# Single substitutions in a nanobody against a MafI family immunity protein

The starting design was a 113-residue nanobody (VHH), modelled against a mostly helical surface of a MafI family immunity protein from an Actinomycetota bacterium. Residues are numbered sequentially along each chain, without an antibody numbering scheme.

Target sequence: MDRVDLEGRLMTFGASVADRLTDDQRSWFAEFIAAGEYGIALEMLADWLSEADAPVFPAERTEAAALSKSMGNEERVVGPLNLCPDHPG

Starting binder: EVQLVESGGGVVQPGGSLRLSCVASRISVSSEPMAWYRQTPGNQRDWLATILRNGKLIYADSVKGRFTVSRDNAKNTVYLQMNSLRPEDTALYYCRDLYYNYWGQGTLVTVSS

In silico complex, binder last:
Amino acid sequence: MDRVDLEGRLMTFGASVADRLTDDQRSWFAEFIAAGEYGIALEMLADWLSEADAPVFPAERTEAAALSKSMGNEERVVGPLNLCPDHPG
Amino acid sequence: EVQLVESGGGVVQPGGSLRLSCVASRISVSSEPMAWYRQTPGNQRDWLATILRNGKLIYADSVKGRFTVSRDNAKNTVYLQMNSLRPEDTALYYCRDLYYNYWGQGTLVTVSS
């Protein structure tokens, strides 16, 4: 996956979970992406969702796993997400 | 300005135990997600474990059941208790503050018969 595709998919993923993040967390995520820190951005996003016990859709788990696999940090990202409840919808 | 200092590394036989410490300054370990990593020569740092702000613990499969993370807020210290050590656990061990993206200097663990 090239960098432009990765960045676009990360921004799309961040937008999909934005309703479960604080305003500050959304800003911090965007700052990490702008700095080219894609791995850290996704790691922090997973941690924030876990800390909030935010519900997560199956498609979001799949996308996070795929993005993190491409960046070499899959366990680090998926671990926190496994603590999140399934989204009821 | 943030400093993380690891200690407690050393030489131990297979099956042995070590406790690593990560003392933080200029941040509170209770207000940051903190993680442990290790690195062997020529490889990337591998994530081992995270302690989240709310105390949740997440471990990589390779260390689950053998390693335990804990935190002492009064000493501003994060610990990694390592049990049932194996030769493949030989590495330089780092703590990391994910929010500020700071790393410690590392402490060397050698597991050798």
């Amino acid at each position: 996956m090239d960098r432009v595709d990765l960045e676009g998919r990360l921004m799309t993923f961040g937008a999909s979970v934005a309703d479960r993040l604080t305003d500050d967390q959304r800003s911090w995520f965007a700052e990490f992406i702008a700095a080219g820190e894609y791995g850290i951005a996704l790691e922090m996003l997973a941690d924030w969702l876990s800390e909030a016990d935010a519900p997560v859709f199956p498609a979001e788990r799949t996308e996070a796993a795929a993005l993190s696999k491409s960046m070499g940090n899959e366990e680090r990202v998926v671990g926190p997400l496994n603590l999140c409840p399934d989204h009821p919808g | 300005e943030v400093q993380l200092v690891e200690s407690g590394g050393g030489v131990v036989q297979p099956g042995g135990s070590l406790r690593l410490s990560c003392v933080a300054s200029r941040i509170s370990v209770s207000s940051e997600p903190m993680a442990w990593y290790r690195q062997t020569p020529g490889n990337q740092r591998d994530w081992l474990a995270t302690i989240l702000r709310n105390g949740k613990l997440i471990y990589a499969d390779s260390v689950k059941g053998r390693f335990t993370v804990s935190r002492d807020n009064a000493k501003n210290t994060v610990y990694l208790q390592m049990n049932s050590l194996r030769p493949e656990d030989t590495a330089l061990y780092y703590c990391r503050d994910l929010y500020y993206n700071y790393w410690g200097q590392g402490t060397l663990v050698t597991v050798s018969s």

The binder's CDR2 loop lay against target Asp47, Ser50, Glu51 and Asp53 and extended to Gly79, Pro80 and Leu83. Its CDR3 loop met target Trp28, Ile40, Glu43 and Met44, while framework residues Trp47 and Asp61 sat by target Glu75 and Arg76.

Nothing was measured in a laboratory: all structures and outcomes were computed. Each design was made from the best design so far and compared with it.

## Design 1: Lys56His

There was reason to expect that Lys56His would weaken binding. In CDR2, Lys56 had formed a salt bridge with target Asp53, hydrogen-bonded to the backbone of Ser50 and packed against Leu83. The variant could not be placed reliably on the target. Histidine is shorter and mostly uncharged, so it probably could not replace lysine's far-reaching positive tip.

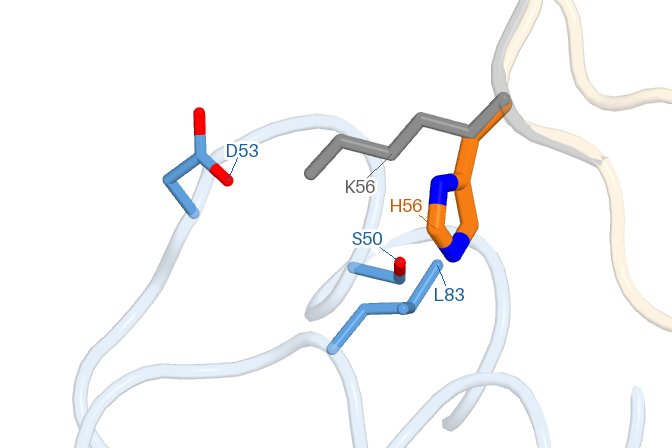
Lys56His overlaid on the earlier pose, with the old side chain in gray, the new one in orange and target Ser50, Asp53 and Leu83 in blue. The close-ups each come from a single predicted structure, whose polar contacts are dashed; the description keeps to bonds found in a majority of the models.

## Design 2: Arg96Lys

Following Arg96Lys, the binder was predicted to bind much more weakly. Arg96, in CDR3, had made a salt bridge with target Glu43, and with lysine no dependable binding arrangement emerged. Since the charge was preserved, the site seemed to need arginine's longer reach or its broad, flat guanidinium group.

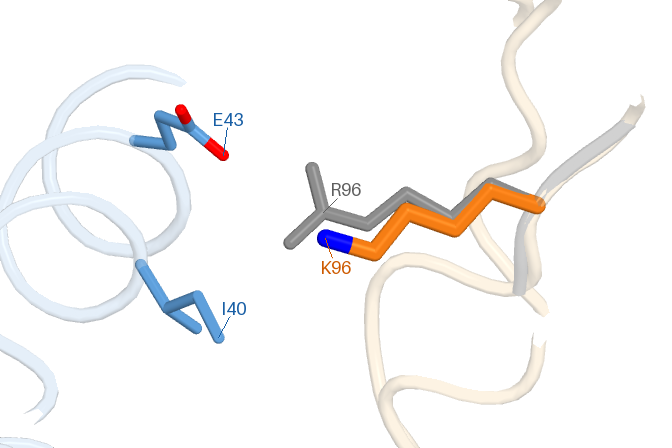
Arg96Lys superimposed on the earlier pose, beside target Ile40 and Glu43.

## Design 3: Leu98Trp

Leu98Trp amounted to a predicted downgrade to binding. Leu98, also in CDR3, had rested against target Met44, whereas the variant's position was uncertain. Tryptophan is hydrophobic too, but its wide double ring may have been the wrong shape for this space.

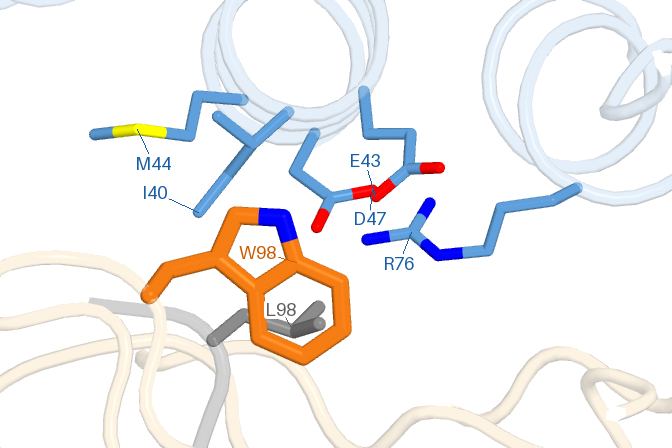
Leu98Trp with target Ile40, Glu43, Met44, Asp47 and Arg76.

## Design 4: Leu52Phe

Leu52Phe left the nanobody a much weaker binder in the model. Leu52, in CDR2, had fitted against target Asp47 and Glu51, and the variant found no convincing fit. These acidic residues lie one helical turn apart, and a rigid ring probably could not nestle against them as leucine had.

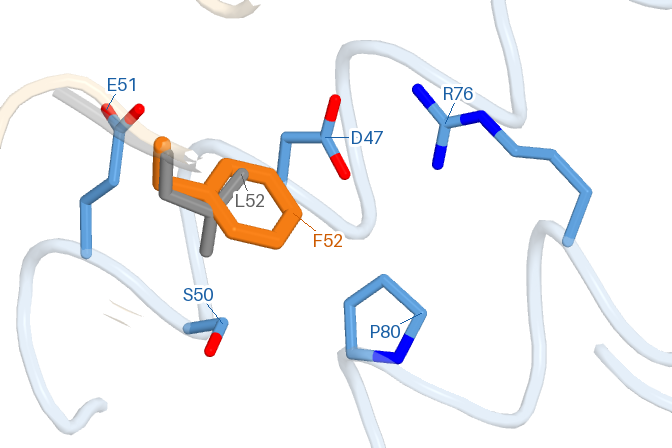
Leu52Phe laid over the earlier pose, with target Asp47, Ser50, Glu51, Arg76 and Pro80.

## Design 5: Pro33Leu

With Pro33Leu, the modelled binder held the target far less firmly. Pro33, in CDR1, had only grazed target Asp47 and Glu51, yet replacing it left the docking unresolved. A larger side chain may have crowded the target helix, or the loop may have depended on proline's stiff backbone.

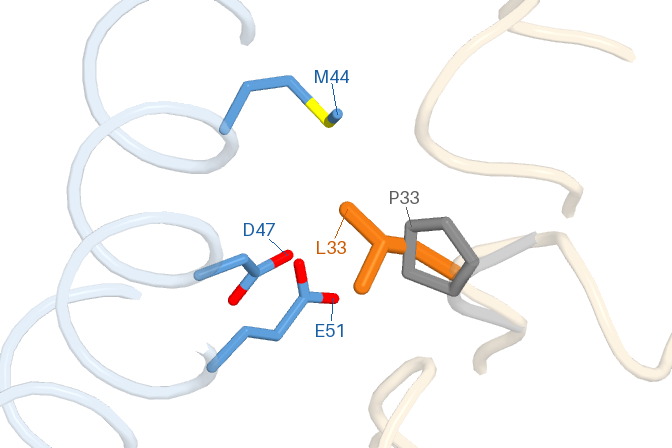
Pro33Leu overlaid on the earlier pose, near target Met44, Asp47 and Glu51.

## Design 6: Asn54Glu

The computed verdict on Asn54Glu was sharply reduced binding. Asn54, in CDR2, had packed against target Glu51 and hydrogen-bonded to its backbone. The variant had no well-defined placement. Glutamate's side chain cannot donate that bond, and it would also bring negative charge to an acidic patch.

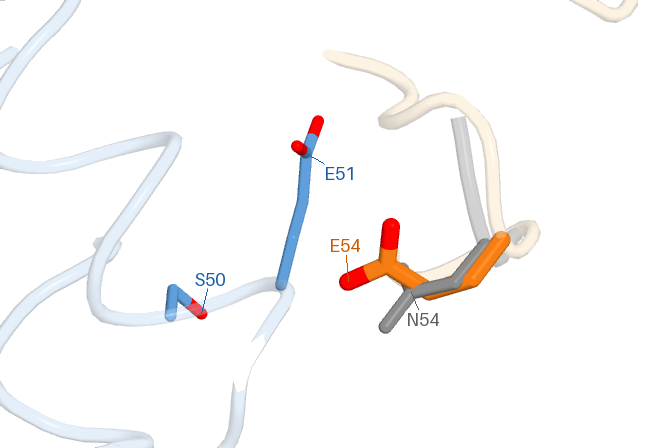
Asn54Glu superimposed on the earlier pose, beside target Ser50 and Glu51.

## Design 7: Arg53Phe

There was reason to expect much weaker binding from Arg53Phe. Arg53, in CDR2, had lain against target Glu51 and hydrogen-bonded to it through its own backbone. No trustworthy complex was obtained for the variant. Phenylalanine retains that backbone group, so the loss more likely came from removing a flexible, positive side chain beside the glutamate.

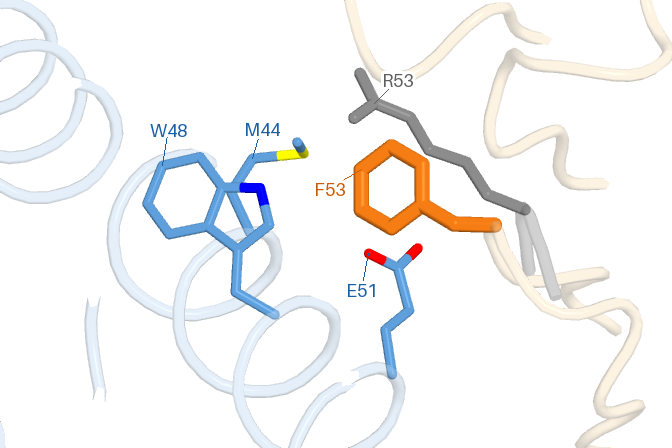
Arg53Phe laid over the earlier pose, with target Met44, Trp48 and Glu51.

## Design 8: Leu98Tyr

Following Leu98Tyr, the binder was predicted to bind more strongly, and this became the best design so far. Tyrosine kept leucine's contact with target Met44, and also packed against and hydrogen-bonded to target Arg76. Elsewhere, binder Pro33 settled against target Asp47. Because tryptophan had fared poorly here, the benefit probably came from tyrosine's narrower ring and terminal hydroxyl rather than from bulk alone.

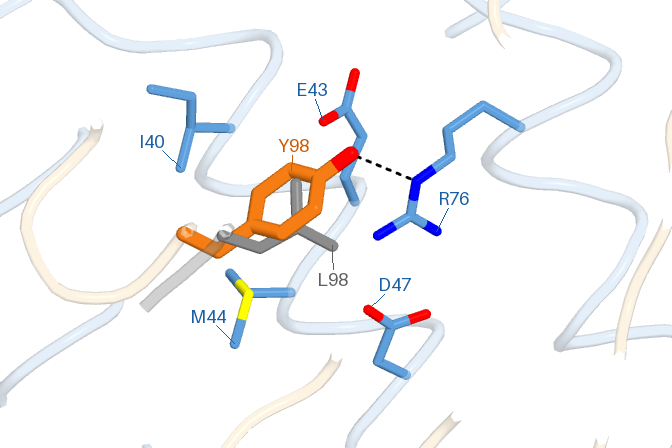
Leu98Tyr among target Ile40, Glu43, Met44, Asp47 and Arg76.

## Design 9: Tyr99Ser

Tyr99Ser counted as a downgrade to predicted binding. In the best design so far, Tyr99 of CDR3 packed against target Trp28 and Met44. Serine lost that packing and merely brushed target Phe32. It kept a hydroxyl but was apparently too small to cover this hydrophobic patch.

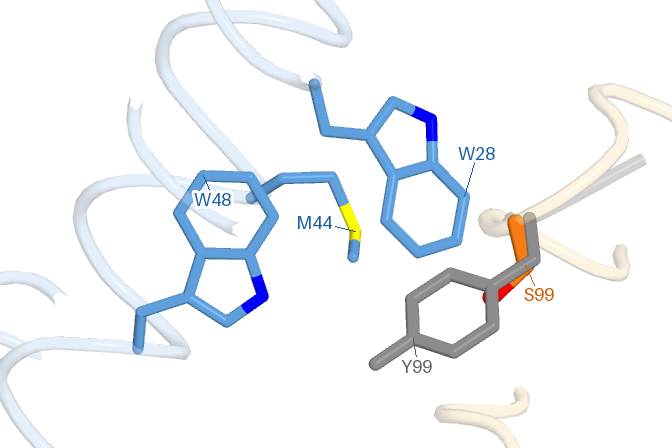
Tyr99Ser facing target Trp28, Met44 and Trp48.

## Design 10: Ile58Val

Ile58Val made the nanobody a stronger binder in the model and was carried forward alongside Leu98Tyr. In CDR2, Ile58 had lain on target Gly79, Pro80 and Leu83. Valine, one carbon smaller, stayed on Gly79 and Pro80 but no longer reached Leu83. The contacts did not explain the gain, although a smaller side chain may have sat more comfortably against the helix.

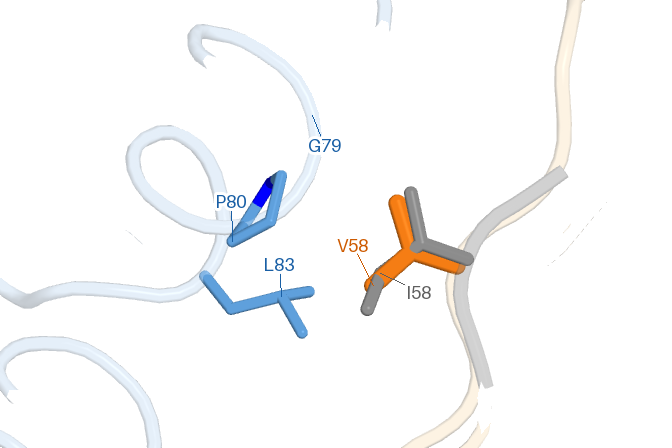
Ile58Val against target Gly79, Pro80 and Leu83.

## Design 11: Pro33Met

With Pro33Met, the binder was predicted to hold the target much less firmly. Proline had packed against target Asp47, and methionine reached Met44 and Trp48 as well, so the wider contact did not account for the result. As with leucine, crowding or the loss of proline's backbone constraint was a plausible cause.

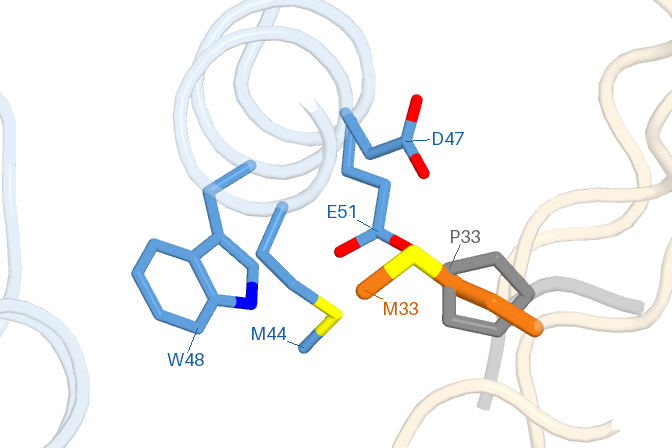
Pro33Met with target Met44, Asp47, Trp48 and Glu51.

## Design 12: Tyr99Val

The verdict on Tyr99Val was reduced binding in the model. By this stage, binder Tyr99 hydrogen-bonded to target Trp48 besides packing on Trp28 and Met44. Valine made no consistent contact with the target. Hydrophobic character seemed insufficient without the length to reach the patch.

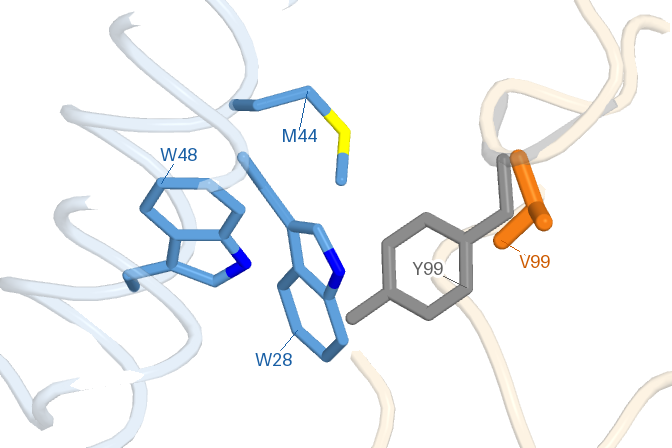
Tyr99Val opposite target Trp28, Met44 and Trp48.

## Design 13: Thr50Arg

There was reason to expect that Thr50Arg would greatly weaken binding. Thr50, in CDR2, had been only at the fringe of target Asp47 and Arg76, and the variant could not be docked with confidence. Arginine might have paired with Asp47, but its bulk and repulsion from Arg76 probably counted for more.

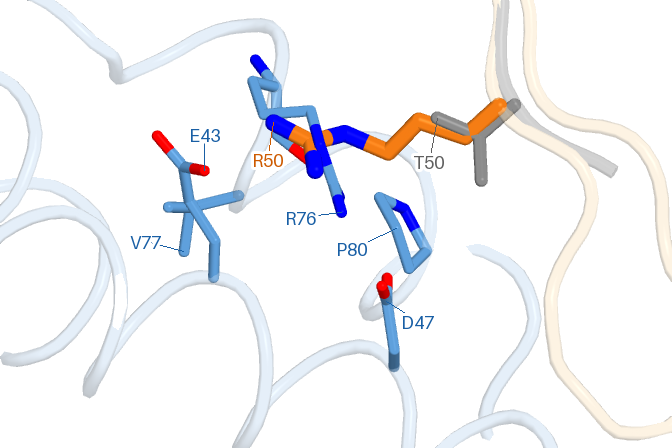
Thr50Arg overlaid on the earlier pose, with target Glu43, Asp47, Arg76, Val77 and Pro80.

## Design 14: Arg53Asn

Following Arg53Asn, the modelled binder bound far more weakly. In the best design so far, Arg53 formed a salt bridge with target Glu51 in addition to its earlier contacts. With asparagine, the binding arrangement became uncertain. Both an aromatic and a small polar replacement had now lost ground, suggesting a need for a long, positive side chain.

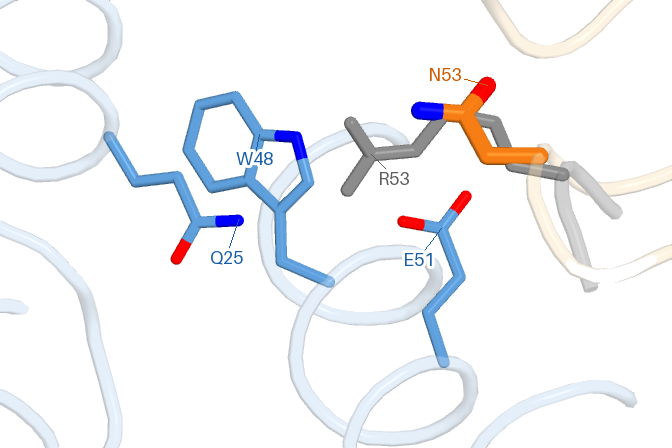
Arg53Asn near target Gln25, Trp48 and Glu51.

## Design 15: Asn54Arg

Asn54Arg was a computed downgrade to binding. Arginine still packed against target Glu51, but asparagine's hydrogen bond to the target backbone gave way to one from the binder's own backbone. Neighbouring binder Arg53 also lost its packing and salt bridge with Glu51. With long side chains of either charge disfavored, the compact amide appeared to suit this position while leaving Arg53 undisturbed.

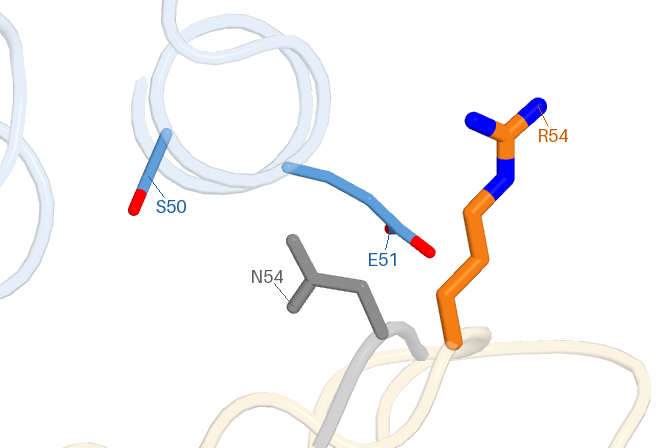
Asn54Arg beside target Ser50 and Glu51.

## Design 16: Thr50Glu

Thr50Glu left the nanobody a much stronger predicted binder and became the best design so far. Where threonine had scarcely reached the target, glutamate formed a salt bridge with Arg76, and binder Tyr99 gained packing against target Trp48. The new carboxylate lay close to target Asp47, but the attraction apparently outweighed that repulsion. The opposite result with arginine also suggested that Arg76 set the charge preference here.

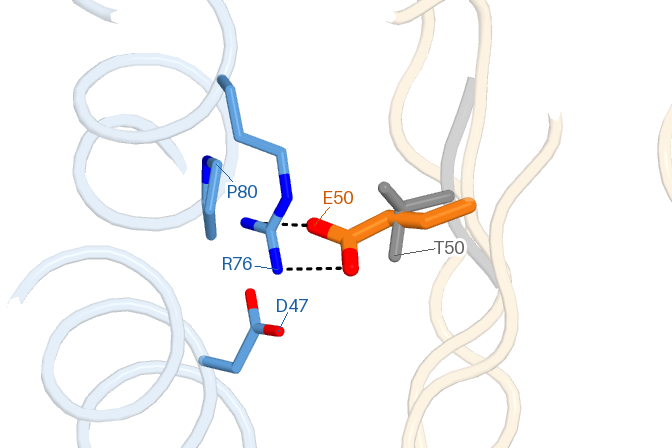
Thr50Glu with target Asp47, Arg76 and Pro80.

## Design 17: Tyr99His

With Tyr99His, the binder held the target less firmly in the prediction. Tyrosine had packed against target Trp28, Met44 and Trp48 and hydrogen-bonded to Trp48. Histidine retained only the Trp28 contact. Although aromatic and capable of hydrogen bonding, it was probably too short to span the patch.

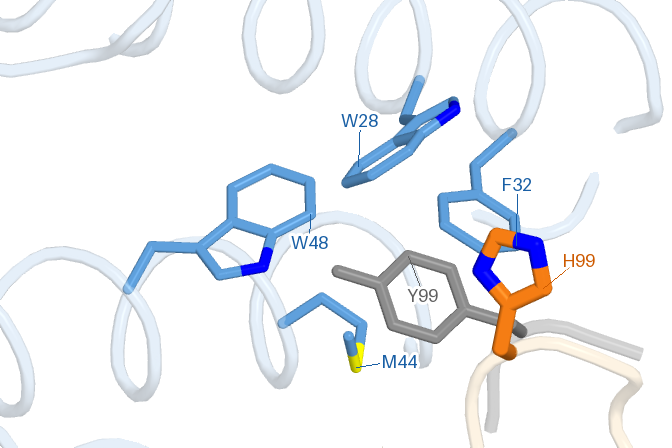
Tyr99His among target Trp28, Phe32, Met44 and Trp48.

## The final design

The best design overall was Design 16, which carried Thr50Glu + Ile58Val + Leu98Tyr. It was predicted to bind far better than the starting design, and its interface was modelled with confidence.

Final binder: EVQLVESGGGVVQPGGSLRLSCVASRISVSSEPMAWYRQTPGNQRDWLAEILRNGKLVYADSVKGRFTVSRDNAKNTVYLQMNSLRPEDTALYYCRDYYYNYWGQGTLVTVSS

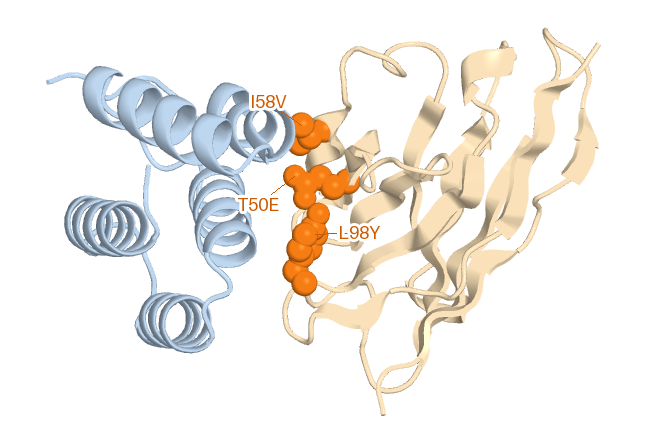
The final complex, with the target in pale blue, the binder in pale orange and the side chains that differ from the start as orange spheres.

## What this target wants from a binder

The predictions favored engaging target Arg76 with both a carboxylate at binder position 50 and a tyrosine at 98, the latter also covering target Met44. The target's other hydrophobic residues Trp28 and Trp48, together with Met44, were best served by binder Tyr99, whose ring and hydroxyl no smaller replacement matched.

Along the target's acidic stretch, the predictions favored long, positive side chains: binder Arg96 for Glu43, Arg53 for Glu51 and Lys56 for Asp53. Between these, compact residues did best, namely binder Pro33 and Leu52 against target Asp47, Asn54 at the backbone of Glu51, and Val58 on Gly79 and Pro80.

The predictions argued against enlarging binder positions 33, 52 or 54, placing tryptophan at 98 or arginine at 50, and shortening the side chains at 53, 56, 96 or 99. Even a swap that preserved charge, or one that added contacts, could lower predicted binding.